The target is a methyltransferase domain-containing protein from Bacteria, shown here as a sequence that may be only one domain of it.

Target sequence: MATLEFGEEGARQVERTYATPDVVAQRAQVLALLAPQAGERVLDIGSGPGYLAESIADAVGPTGAVHGLDPSEAMNALAKARCTSRPWVHIQ

The starting binder is a nanobody, numbered sequentially along the chain: QVQLVESGGGPVEAGGSLRLSCAASGRISDDYIMAWFRQAPGKEREFLSVLLRSWGFTSIADSVKGRFTMSRDPAKITVYLQMNGLKPEDTAVYYCAAADRNTVVRSNFAASYDDWGQGTQVTVSS

Co-folded model of the target and the binder:
């Protein structure tokens, strides 16, 4: 059970961290190695603010699924907002 | 080093129910991903469901949604597949599979799983 331990300012700071060039490059490398295909079902354990889940969702498309799991309710709120246009993404 | 043993299969009439069990032993933790697959004669293995014990997470394939449910024993490293409304097309060998946790997993891919049981036969007569 996740509790809300993370404020809006903390969430904005995490978002800035996830936009740094090193983190962006790491996500790109994970995507390249995973090579998700249309229709696949992917679990993203520790999905945080949802950047990787968003990219995987675009690759698997609406015939697939992405389940993003994170214990932080604040992170889950960010991930849901990021992925709102992709109903095949399930954040919890 | 992980051993998986399925049980609970057998003959059943159409419309009936079965509950499959998969007992896990050896070096296994709450972080393991566990799944059910099945293989009908002449077909490739088909993903049915996945469970993450440490997260209390389950997901089920659309083809069996509403009829099959995956669950776990909270006290043991055992998972179940409850199968209701069985049809002759459900006839197959049913396999339990497990993998050590990764951060990102293609859950419906058989190659994602390191350990497999020997399978249990389910035969649904009309």
């Amino acid at each position: 059970m996740a509790t809300l331990e993370f404020g809006e300012e903390g969430a904005r700071q995490v978002e800035r961290t996830y936009a740094t060039p090193d983190v962006v490059a790491q996500r790109a490398q994970v995507l390249a190695l995973l090579a998700p295909q249309a229709g696949e079902r992917v679990l993203d354990i520790g999905s945080g603010p949802g950047y990787l889940a968003e990219s995987i969702a675009d690759a698997v498309g609406p015939t697939g699924a992405v389940h993003g799991l994170d214990p932080s309710e604040a992170m889950n709120a960010l991930a849901k907002a990021r992925c709102t246009s992709r109903p095949w993404v399930h954040i919890q | 080093q992980v051993q998986l043993v399925e049980s609970g299969g057998g003959p059943v009439e159409a419309g009936g129910s079965l509950r499959l069990s998969c007992a896990a032993s050896g070096r296994i933790s709450d972080d393991y991903i566990m799944a059910w697959f099945r293989q009908a004669p002449g077909k490739e293995r088909e993903f049915l469901s996945v469970l993450l014990r440490s997260w209390g997470f389950t997901s089920i394939a659309d083809s069996v949604k509403g009829r099959f449910t995956m669950s776990r024993d909270p006290a043991k490293i055992t998972v179940y597949l409850q199968m209701n409304g069985l049809k002759p097309e459900d006839t197959a060998v049913y396999y339990c599979a497990a993998a050590d946790r990764n951060t990102v997993v293609r859950s419906n891919f058989a190659a994602s799983y390191d350990d497999w049981g020997q399978g249990t036969q389910v035969t649904v007569s009309s």

Every structure described here is modelled, and every verdict on binding is a prediction drawn from how good the modelled interface looks, not a measurement.

## Trial 1: Gly56Ser + Phe109Arg

Each variant is built on the parent sequence, meaning the best predicted design so far; here that is the starting nanobody. Gly56 sits in CDR2 and Phe109 in CDR3, and neither has a steady contact with the target. The double mutant is a far better predicted binder, so both mutations are carried forward. Ser56 still touches nothing, while Arg109 just reaches the target's Glu40. Opposite charges may help there, but so slight a contact doesn't fully explain so large a gain, and the two mutations aren't separated.

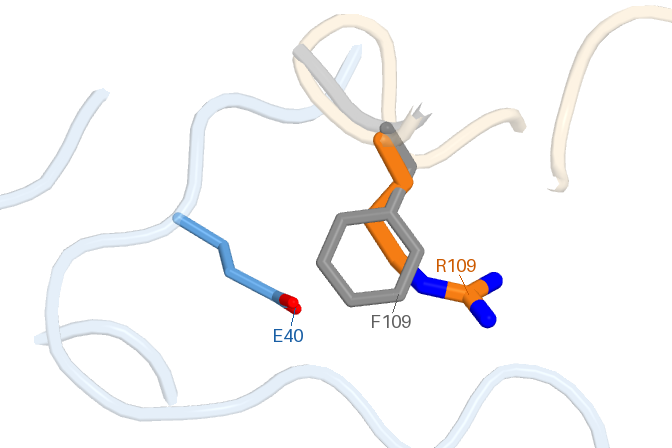
Close-up of Phe109Arg near the target's Glu40, with the old side chain in gray, the new one in orange and the target in blue. Dashes in these pictures mark polar contacts in a single prediction; the text goes by what most predictions agree on, which may be fewer bonds.

## Trial 2: Leu52Pro + Phe57Leu + Arg109Tyr

Two of these mutations are in CDR2. Leu52 packs against the target's Leu43 and Ile45, and Phe57 covers Leu43, His67, Leu69 and Gln92. The third replaces the new Arg109, with its light touch on Glu40. Together they are predicted to be strongly harmful, and the parent sequence stays. The model doesn't settle on a reliable placement for this variant, so its new contacts can't be read. Losing greasy and aromatic surface in CDR2 is a plausible cause, but the blame can't be divided among the three.

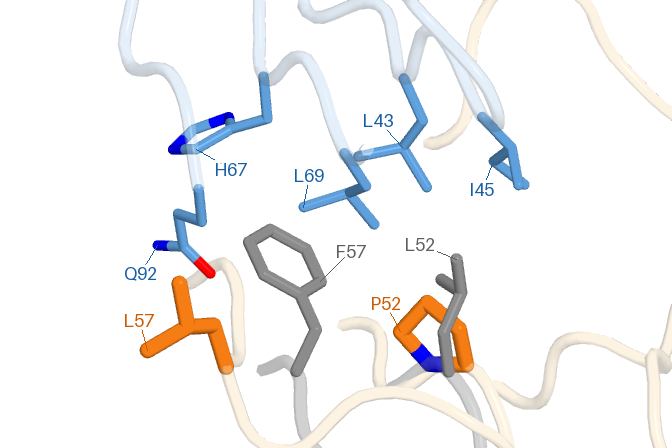
Close-up of Leu52Pro and Phe57Leu, with the variant laid onto the earlier design's pose, near the target's Leu43, Ile45, His67, Leu69 and Gln92.

## Trial 3: Val105Gln

Val105, in CDR3, pairs backbone to backbone with the target's Leu43, and its side chain packs on the same residue. The single mutation to Gln comes out far behind in the prediction and is dropped. The backbone pairing survives, but the side chain's packing on Leu43 is gone, and the binder's Val50 loses its own contact with Leu43 as well. A likely reason is that a longer, polar side chain suits this greasy spot poorly.

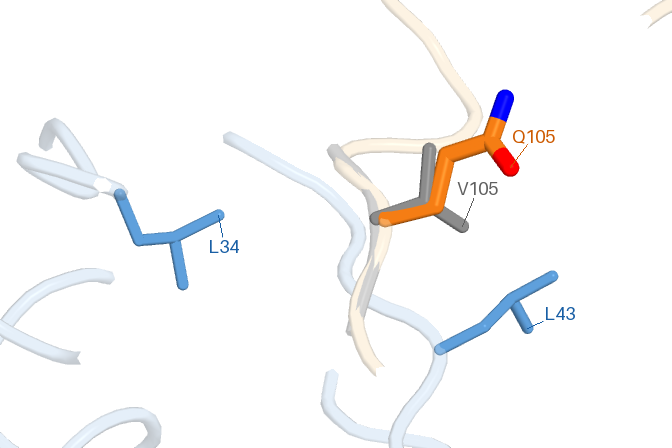
Close-up of Val105Gln near the target's Leu34 and Leu43.

## Trial 4: Val50Ala + Arg101Ile

Val50, in CDR2, packs on the target's Leu43. Arg101, in CDR3, only grazes Ile45. This variant is expected to reduce affinity by a wide margin, and the parent sequence stands. Ile101 does pack on Ile45, as one greasy residue against another, but Ala50 is too small to keep a steady contact. Around them, Phe57 lets go of Gln92 and Ser107 of Leu43, while the binder's Asp62 gains a salt bridge with the target's Arg41. The contacts point both ways and don't show which mutation does the damage.

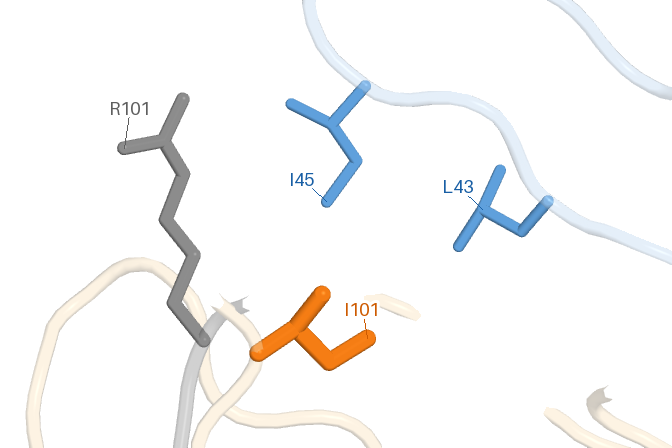
Close-up of Arg101Ile near the target's Leu43 and Ile45.

## Trial 5: Trp55Lys + Arg106Tyr + Asn108Tyr

Trp55, in CDR2, packs across the target's Ile45, Leu69, Asp70 and Pro71. In CDR3, Arg106 forms a salt bridge with Glu40, packs on Leu34 and hydrogen-bonds to the backbone of Leu34 and Ala35. Asn108 packs on Glu40 and Arg41 and hydrogen-bonds to the backbone of Arg41. Replacing all three makes a much poorer predicted binder, and none is kept. No trustworthy placement emerges, so there are no new contacts to compare. The variant gives up an aromatic ring at 55 and a positive charge at 106, either of which could matter.

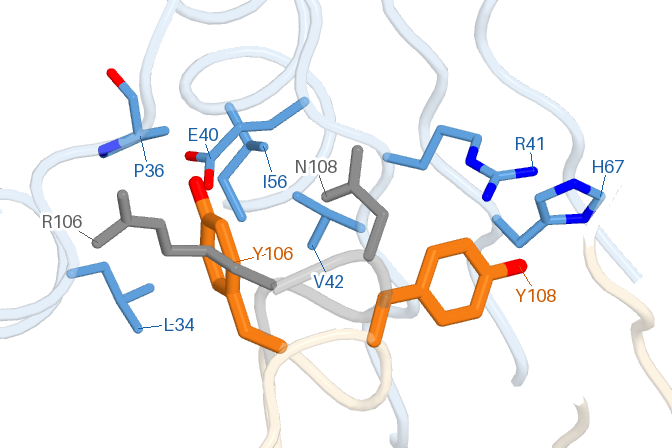
Close-up of Arg106Tyr and Asn108Tyr near target residues including Leu34, Glu40 and Arg41.

## Trial 6: Val105Thr + Ser107Gly

These two CDR3 residues lie along the target's strand. Val105 pairs with and packs on Leu43. Ser107 pairs with Arg41 through its backbone, adds a side-chain hydrogen bond to Arg41's backbone, and packs on Leu43. The pair of mutations is predicted to be severely harmful, and the parent sequence is unchanged. The binder shifts: Thr105 now packs on Leu34, Gly107 takes over the backbone pairing with Leu43, and Phe47 and Leu52 lose their contacts with the target. Gly has no side chain to replace Ser107's hydrogen bond, which may contribute, though the two changes can't be told apart.

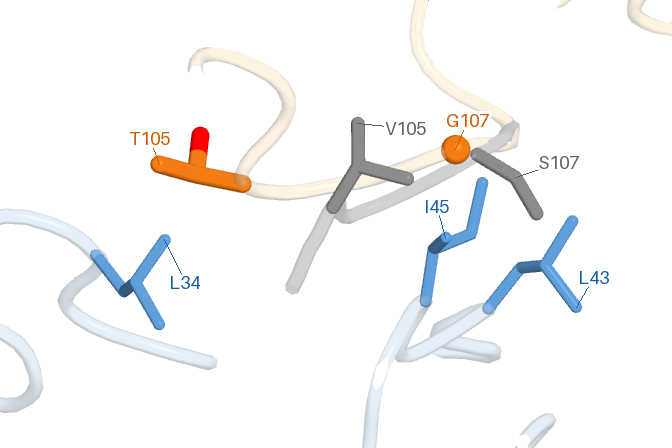
Close-up of Val105Thr and Ser107Gly, with the old binder laid onto the new pose, near the target's Leu34, Leu43 and Ile45.

## Trial 7: Ser59Pro

Ser59, in CDR2, makes a hydrogen bond to the target's Arg41. Changed to Pro on its own, it leaves a far poorer predicted binder, and Ser59 remains. Pro59 packs on His67 instead, the hydrogen bond to Arg41 disappears, and two CDR2 neighbors slip: Leu52 no longer packs on Leu43, nor Trp55 on Ile45. Pro can't offer the hydroxyl that Ser has, and its rigid ring may also disturb the loop.

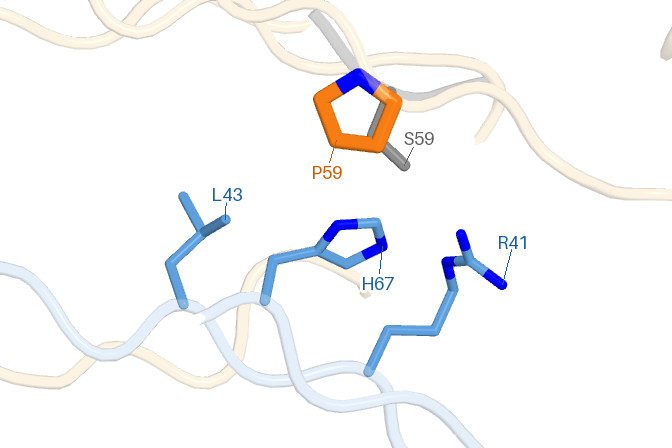
Close-up of Ser59Pro near the target's Arg41, Leu43 and His67.

## Trial 8: Trp55Leu

This mutation tests Trp55 alone, with its packing on the target's Ile45, Leu69, Asp70 and Pro71. Leu is also greasy, but smaller and not aromatic. The model expects it to reduce affinity greatly, so Trp55 stays. Leu55 holds on to Leu69 and Pro71 but loses Ile45 and Asp70. Packing on Leu43 by Val50, Leu52 and Val105 goes too. The simplest reading is that Leu is too small to cover the patch that the aromatic ring covers.

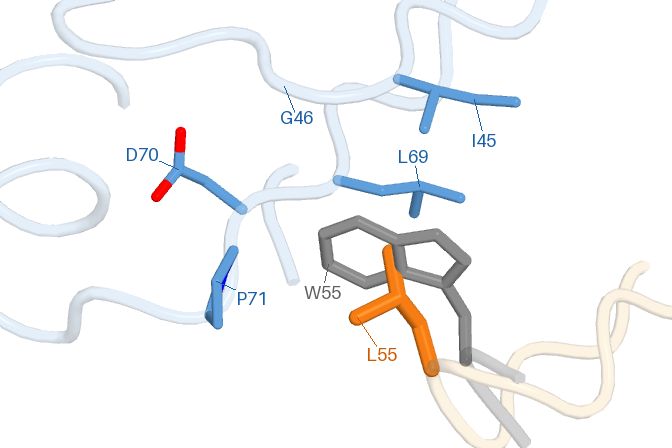
Close-up of Trp55Leu near target residues including Ile45, Leu69, Asp70 and Pro71.

## Trial 9: Arg106Lys

Arg106 forms a salt bridge with the target's Glu40, packs on Leu34 and hydrogen-bonds to the backbone of Leu34 and Ala35. Lys keeps the positive charge on a different side chain. The swap is predicted to be helpful, and Lys106 joins the parent sequence. It preserves all of those contacts and also packs on Glu40. Nearby, Arg109 now forms a salt bridge with Glu40, and Asn108 gains a hydrogen bond to the backbone of Gly39. A second positive charge engaging Glu40 is a reasonable explanation for the gain.

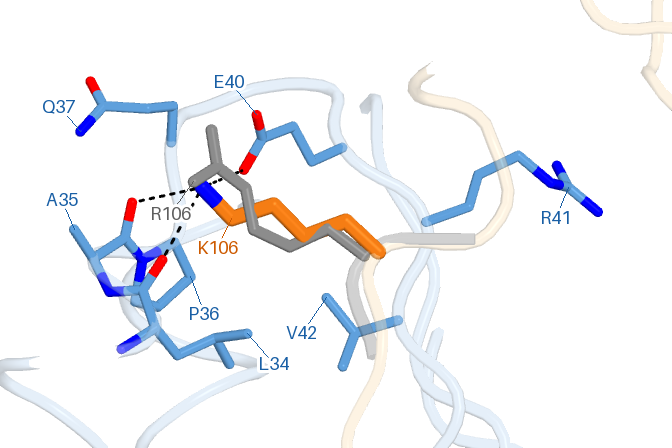
Close-up of Arg106Lys near target residues including Leu34, Ala35 and Glu40.

## Trial 10: Trp55Phe

Position 55 changes again, this time from one aromatic residue to a smaller one. Trp55 still packs on the target's Ile45, Leu69, Asp70 and Pro71. The mutation is predicted to be harmless, with no real change either way, so the parent sequence keeps Trp55. Phe55 packs on the same four residues, and its backbone gains a hydrogen bond to Gln92. Against that, Leu52 loses Leu43, and Asn108 loses its bond to Gly39. An aromatic ring of either size seems to fill this patch.

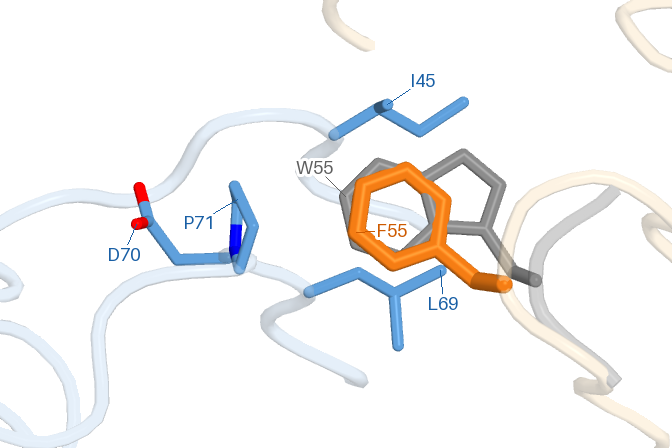
Close-up of Trp55Phe near the target's Ile45, Leu69, Asp70 and Pro71.

## Trial 11: Val105Met + Asn108Trp

Val105 pairs with the target's Leu43 and packs on it. Asn108 packs on Glu40 and Arg41 and hydrogen-bonds to the backbone of Gly39 and Arg41. With both replaced by larger side chains, the variant falls far behind in the prediction, and neither change is kept. Met105 keeps the backbone pairing but not the packing on Leu43. Trp108 packs only on Arg41, and other binder contacts with Arg41 fall away, including that of Phe47. Trp can't stand in for Asn's small polar group, which may be part of the problem.

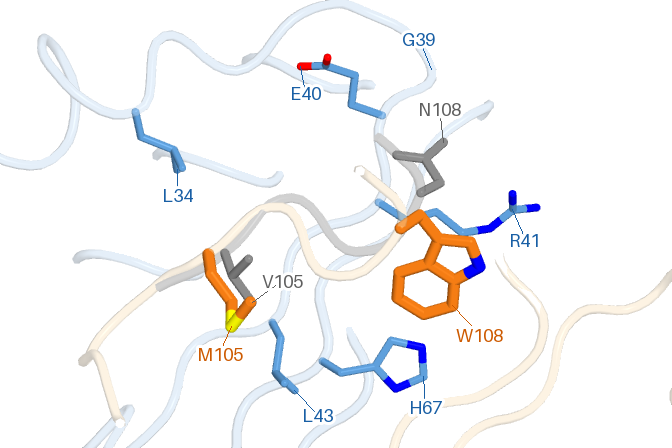
Close-up of Val105Met and Asn108Trp near target residues including Gly39, Glu40, Arg41 and Leu43.

## Trial 12: Thr103Ser + Val104Leu + Ser107Thr

These are three modest changes within CDR3. Thr103 pairs backbone to backbone with the target's Ile45, and Val104 packs on Leu34. Ser107 pairs with Arg41, hydrogen-bonds to its backbone and packs on Leu43. The trio is a better predicted binder, and all three mutations enter the parent sequence. Ser103 keeps its pairing, and Thr107 keeps both kinds of hydrogen bond to Arg41. Leu104 now reaches Asp44 and Leu52 as well as Leu34. That wider greasy contact is the likeliest source of the gain, although the three were not tested apart.

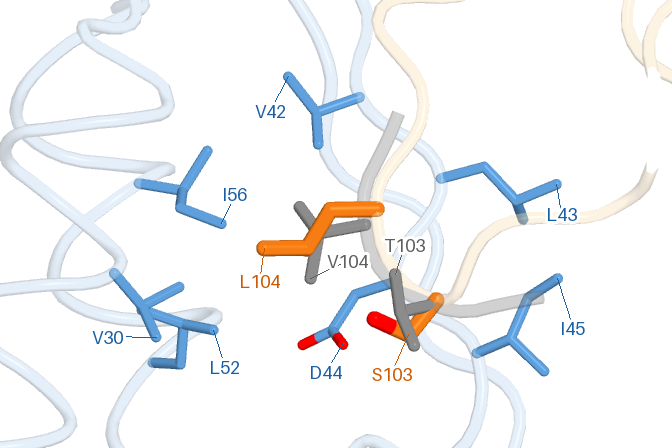
Close-up of Thr103Ser and Val104Leu near target residues including Asp44, Ile45 and Leu52.

## Trial 13: Trp55Phe + Asp100Pro

Trp55 packs on the target's Ile45, Leu69, Asp70 and Pro71, and in the current parent sequence its backbone also bonds to Gln92. Asp100, in CDR3, has no steady contact. The prediction barely moves, so the parent sequence is retained. Phe55 reproduces every contact of Trp55, Pro100 touches nothing, and Phe57 adds packing on Gln92. This fits the idea that position 55 needs an aromatic ring rather than Trp in particular.

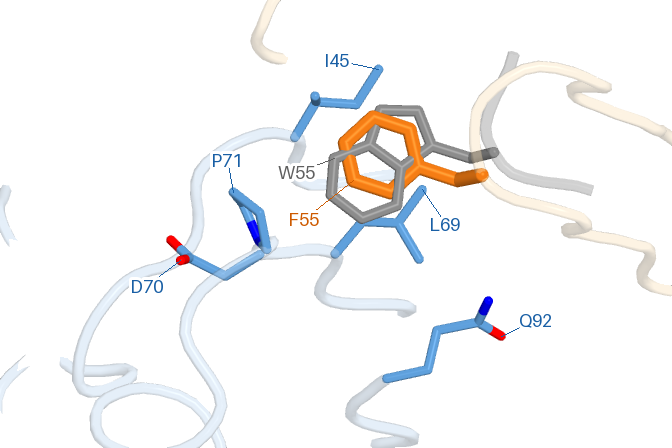
Close-up of Trp55Phe near the target's Ile45, Leu69, Asp70, Pro71 and Gln92.

## Trial 14: Arg101Ala + Ser103Ala + Leu104Phe

Arg101 packs on the target's Ile45, Ser103 pairs with Ile45 through its backbone, and Leu104 packs on Leu34, Asp44 and Leu52. This variant is predicted to be neutral, about level with the parent sequence, which stays as it is. Ala101 scarcely meets Ile45, and Ala103 keeps the backbone pairing. Phe104 keeps Leu104's contacts and extends to Val30 and Ile56. The larger greasy side chain may offset what is lost at 101, but that is only a guess with three changes at once.

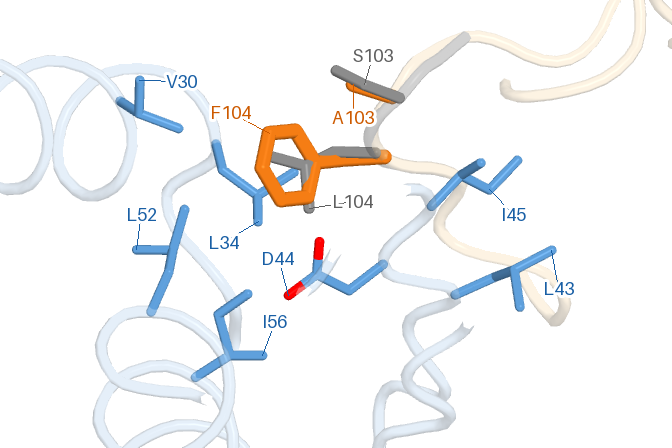
Close-up of Ser103Ala and Leu104Phe near target residues including Val30, Leu34, Asp44 and Ile56.

## Trial 15: Lys106Met

Lys106 holds a salt bridge with the target's Glu40, hydrogen-bonds to the backbone of Leu34 and Ala35, and packs on Leu34 and Glu40. Met has a similar length but no charge. On its own, this mutation is predicted to be very harmful, and Lys106 stays. Met106 packs on Leu34, Pro36, Glu40 and Val42, and Arg109 picks up the hydrogen bonds to Leu34 and Ala35. Even so, the salt bridge from position 106 is lost, and extra packing evidently doesn't make up for the missing charge.

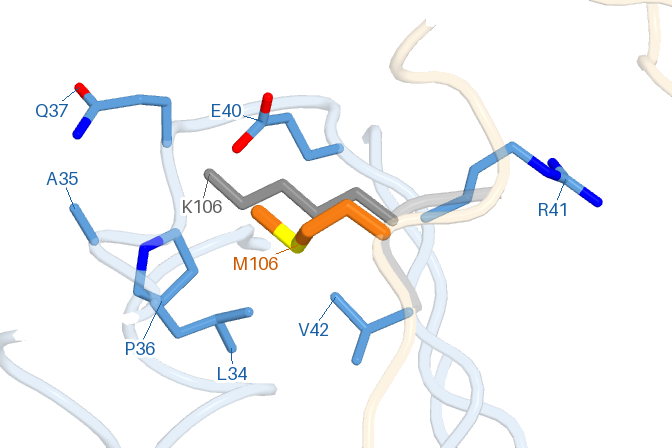
Close-up of Lys106Met near target residues including Leu34, Ala35, Pro36 and Glu40.

## Trial 16: Ser59Gln + Val105Phe + Asn108Met

Ser59 hydrogen-bonds to the target's Arg41, Val105 pairs with Leu43 through its backbone, and Asn108 hydrogen-bonds to the backbone of Gly39 and Arg41 while packing on Glu40 and Arg41. The triple mutant is expected to have much reduced affinity, and nothing is carried forward. Gln59 turns to His67 for its hydrogen bond and packs on Arg41 and His67. Phe105 keeps the backbone pairing. Met108 retains only packing on Arg41, as it has no polar group to replace Asn's hydrogen bonds. That loss may weigh heavily, but the mutations are not separated.

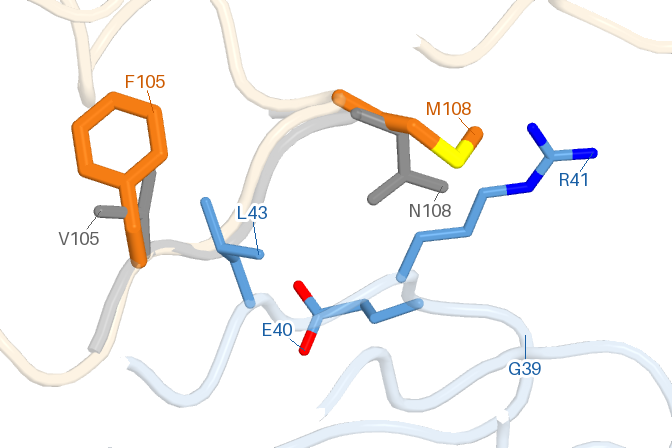
Close-up of Val105Phe and Asn108Met near the target's Gly39, Glu40, Arg41 and Leu43.

## Trial 17: Met34Phe + Ala111Pro

Met34 lies in CDR1 and Ala111 near the end of CDR3, and neither has a steady contact with the target. The pair comes out far behind in the prediction, so the parent sequence keeps both original residues. The binder adopts a different pose in which Pro111 packs on the target's Gln29 and Phe34 still touches nothing. Pro is rigid and may reshape the loop, but the contacts don't show which mutation is responsible.

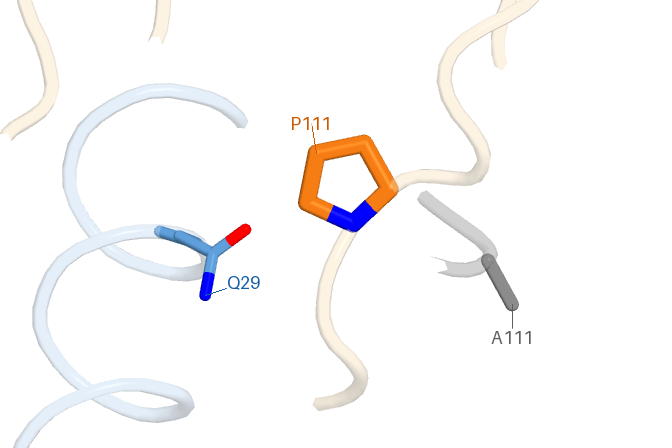
Close-up of Ala111Pro near the target's Gln29, with the old binder laid onto the new pose.

## Trial 18: Trp55Phe + Ala99Arg

Trp55 has its usual contacts with the target's Ile45, Leu69, Asp70 and Pro71, plus the backbone bond to Gln92. Ala99, at the start of CDR3, has none. The variant is predicted to be harmless but no better, so neither mutation is adopted. Phe55 matches Trp55 contact for contact, and Arg99 finds no partner on the target. Phe57 gains Gln92 and Thr107 gains Leu43, while Arg109 stops packing on Glu40. These small shifts appear to balance out.

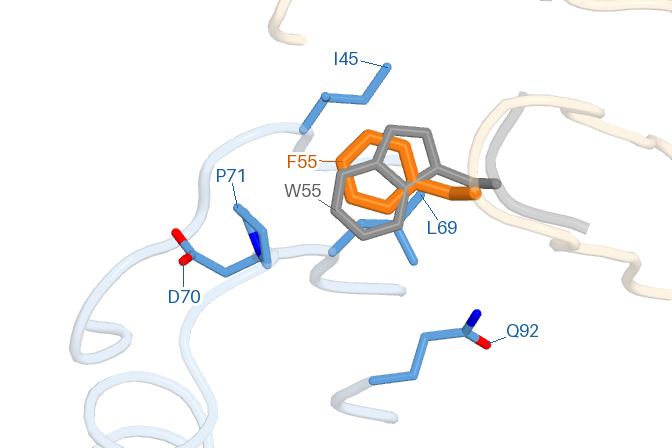
Close-up of Trp55Phe near the target's Ile45, Leu69, Asp70, Pro71 and Gln92.

## The final design

The best predicted design is the parent sequence left by trial 12. It carries Gly56Ser, Thr103Ser, Val104Leu, Arg106Lys, Ser107Thr and Phe109Arg, and is a far better predicted binder than the starting nanobody.

Final sequence: QVQLVESGGGPVEAGGSLRLSCAASGRISDDYIMAWFRQAPGKEREFLSVLLRSWSFTSIADSVKGRFTMSRDPAKITVYLQMNGLKPEDTAVYYCAAADRNSLVKTNRAASYDDWGQGTQVTVSS

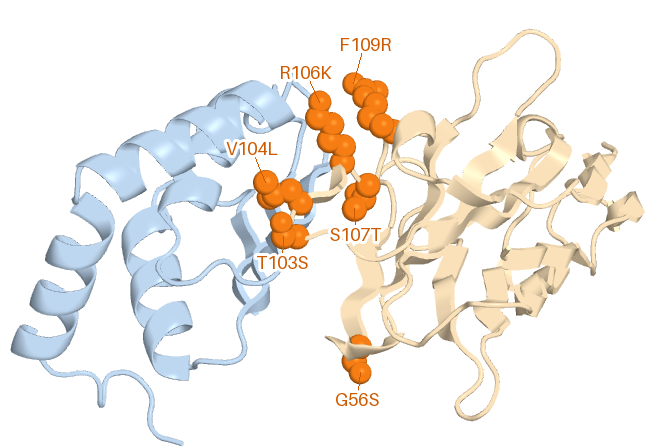
The whole final complex, with the target in pale blue, the binder in pale orange and the side chains that differ from the start as orange spheres.

## What this target wants from a binder

The predictions favor a CDR3 that runs along the target's strand from Arg41 to Ile45, pairing through the backbones of residues 103, 105 and 107. Position 103 tolerates small side chains. Position 105 favors Val: Gln fails alone, and Thr, Met and Phe fail in company. At 107, Ser and Thr both keep a hydrogen bond to Arg41's backbone, while Gly appears only in a failed pair.

Beside that strand, Glu40 calls for positive charge. Position 106 wants Lys, with Arg next best, and uncharged Met is clearly disfavored. Arg109 is a sensible partner, though it was never tested alone. Asn108 is worth keeping for its polar contacts, with the caution that its replacements were always tested alongside other changes.

Position 104 suits a greasy side chain such as Leu, and Phe also seems tolerated. In CDR2, position 55 needs an aromatic ring to cover Ile45, Leu69, Asp70 and Pro71: Trp and Phe are predicted to be equivalent, and Leu is too small. Ser59 should stay, since Pro there is predicted to be damaging. Leu52 and Phe57 look valuable for their greasy contacts, but the evidence comes from one combined variant.

Finally, a residue that doesn't touch the target isn't always free to change. Asp100Pro and Ala99Arg look harmless, yet Met34Phe + Ala111Pro is predicted to ruin the pose.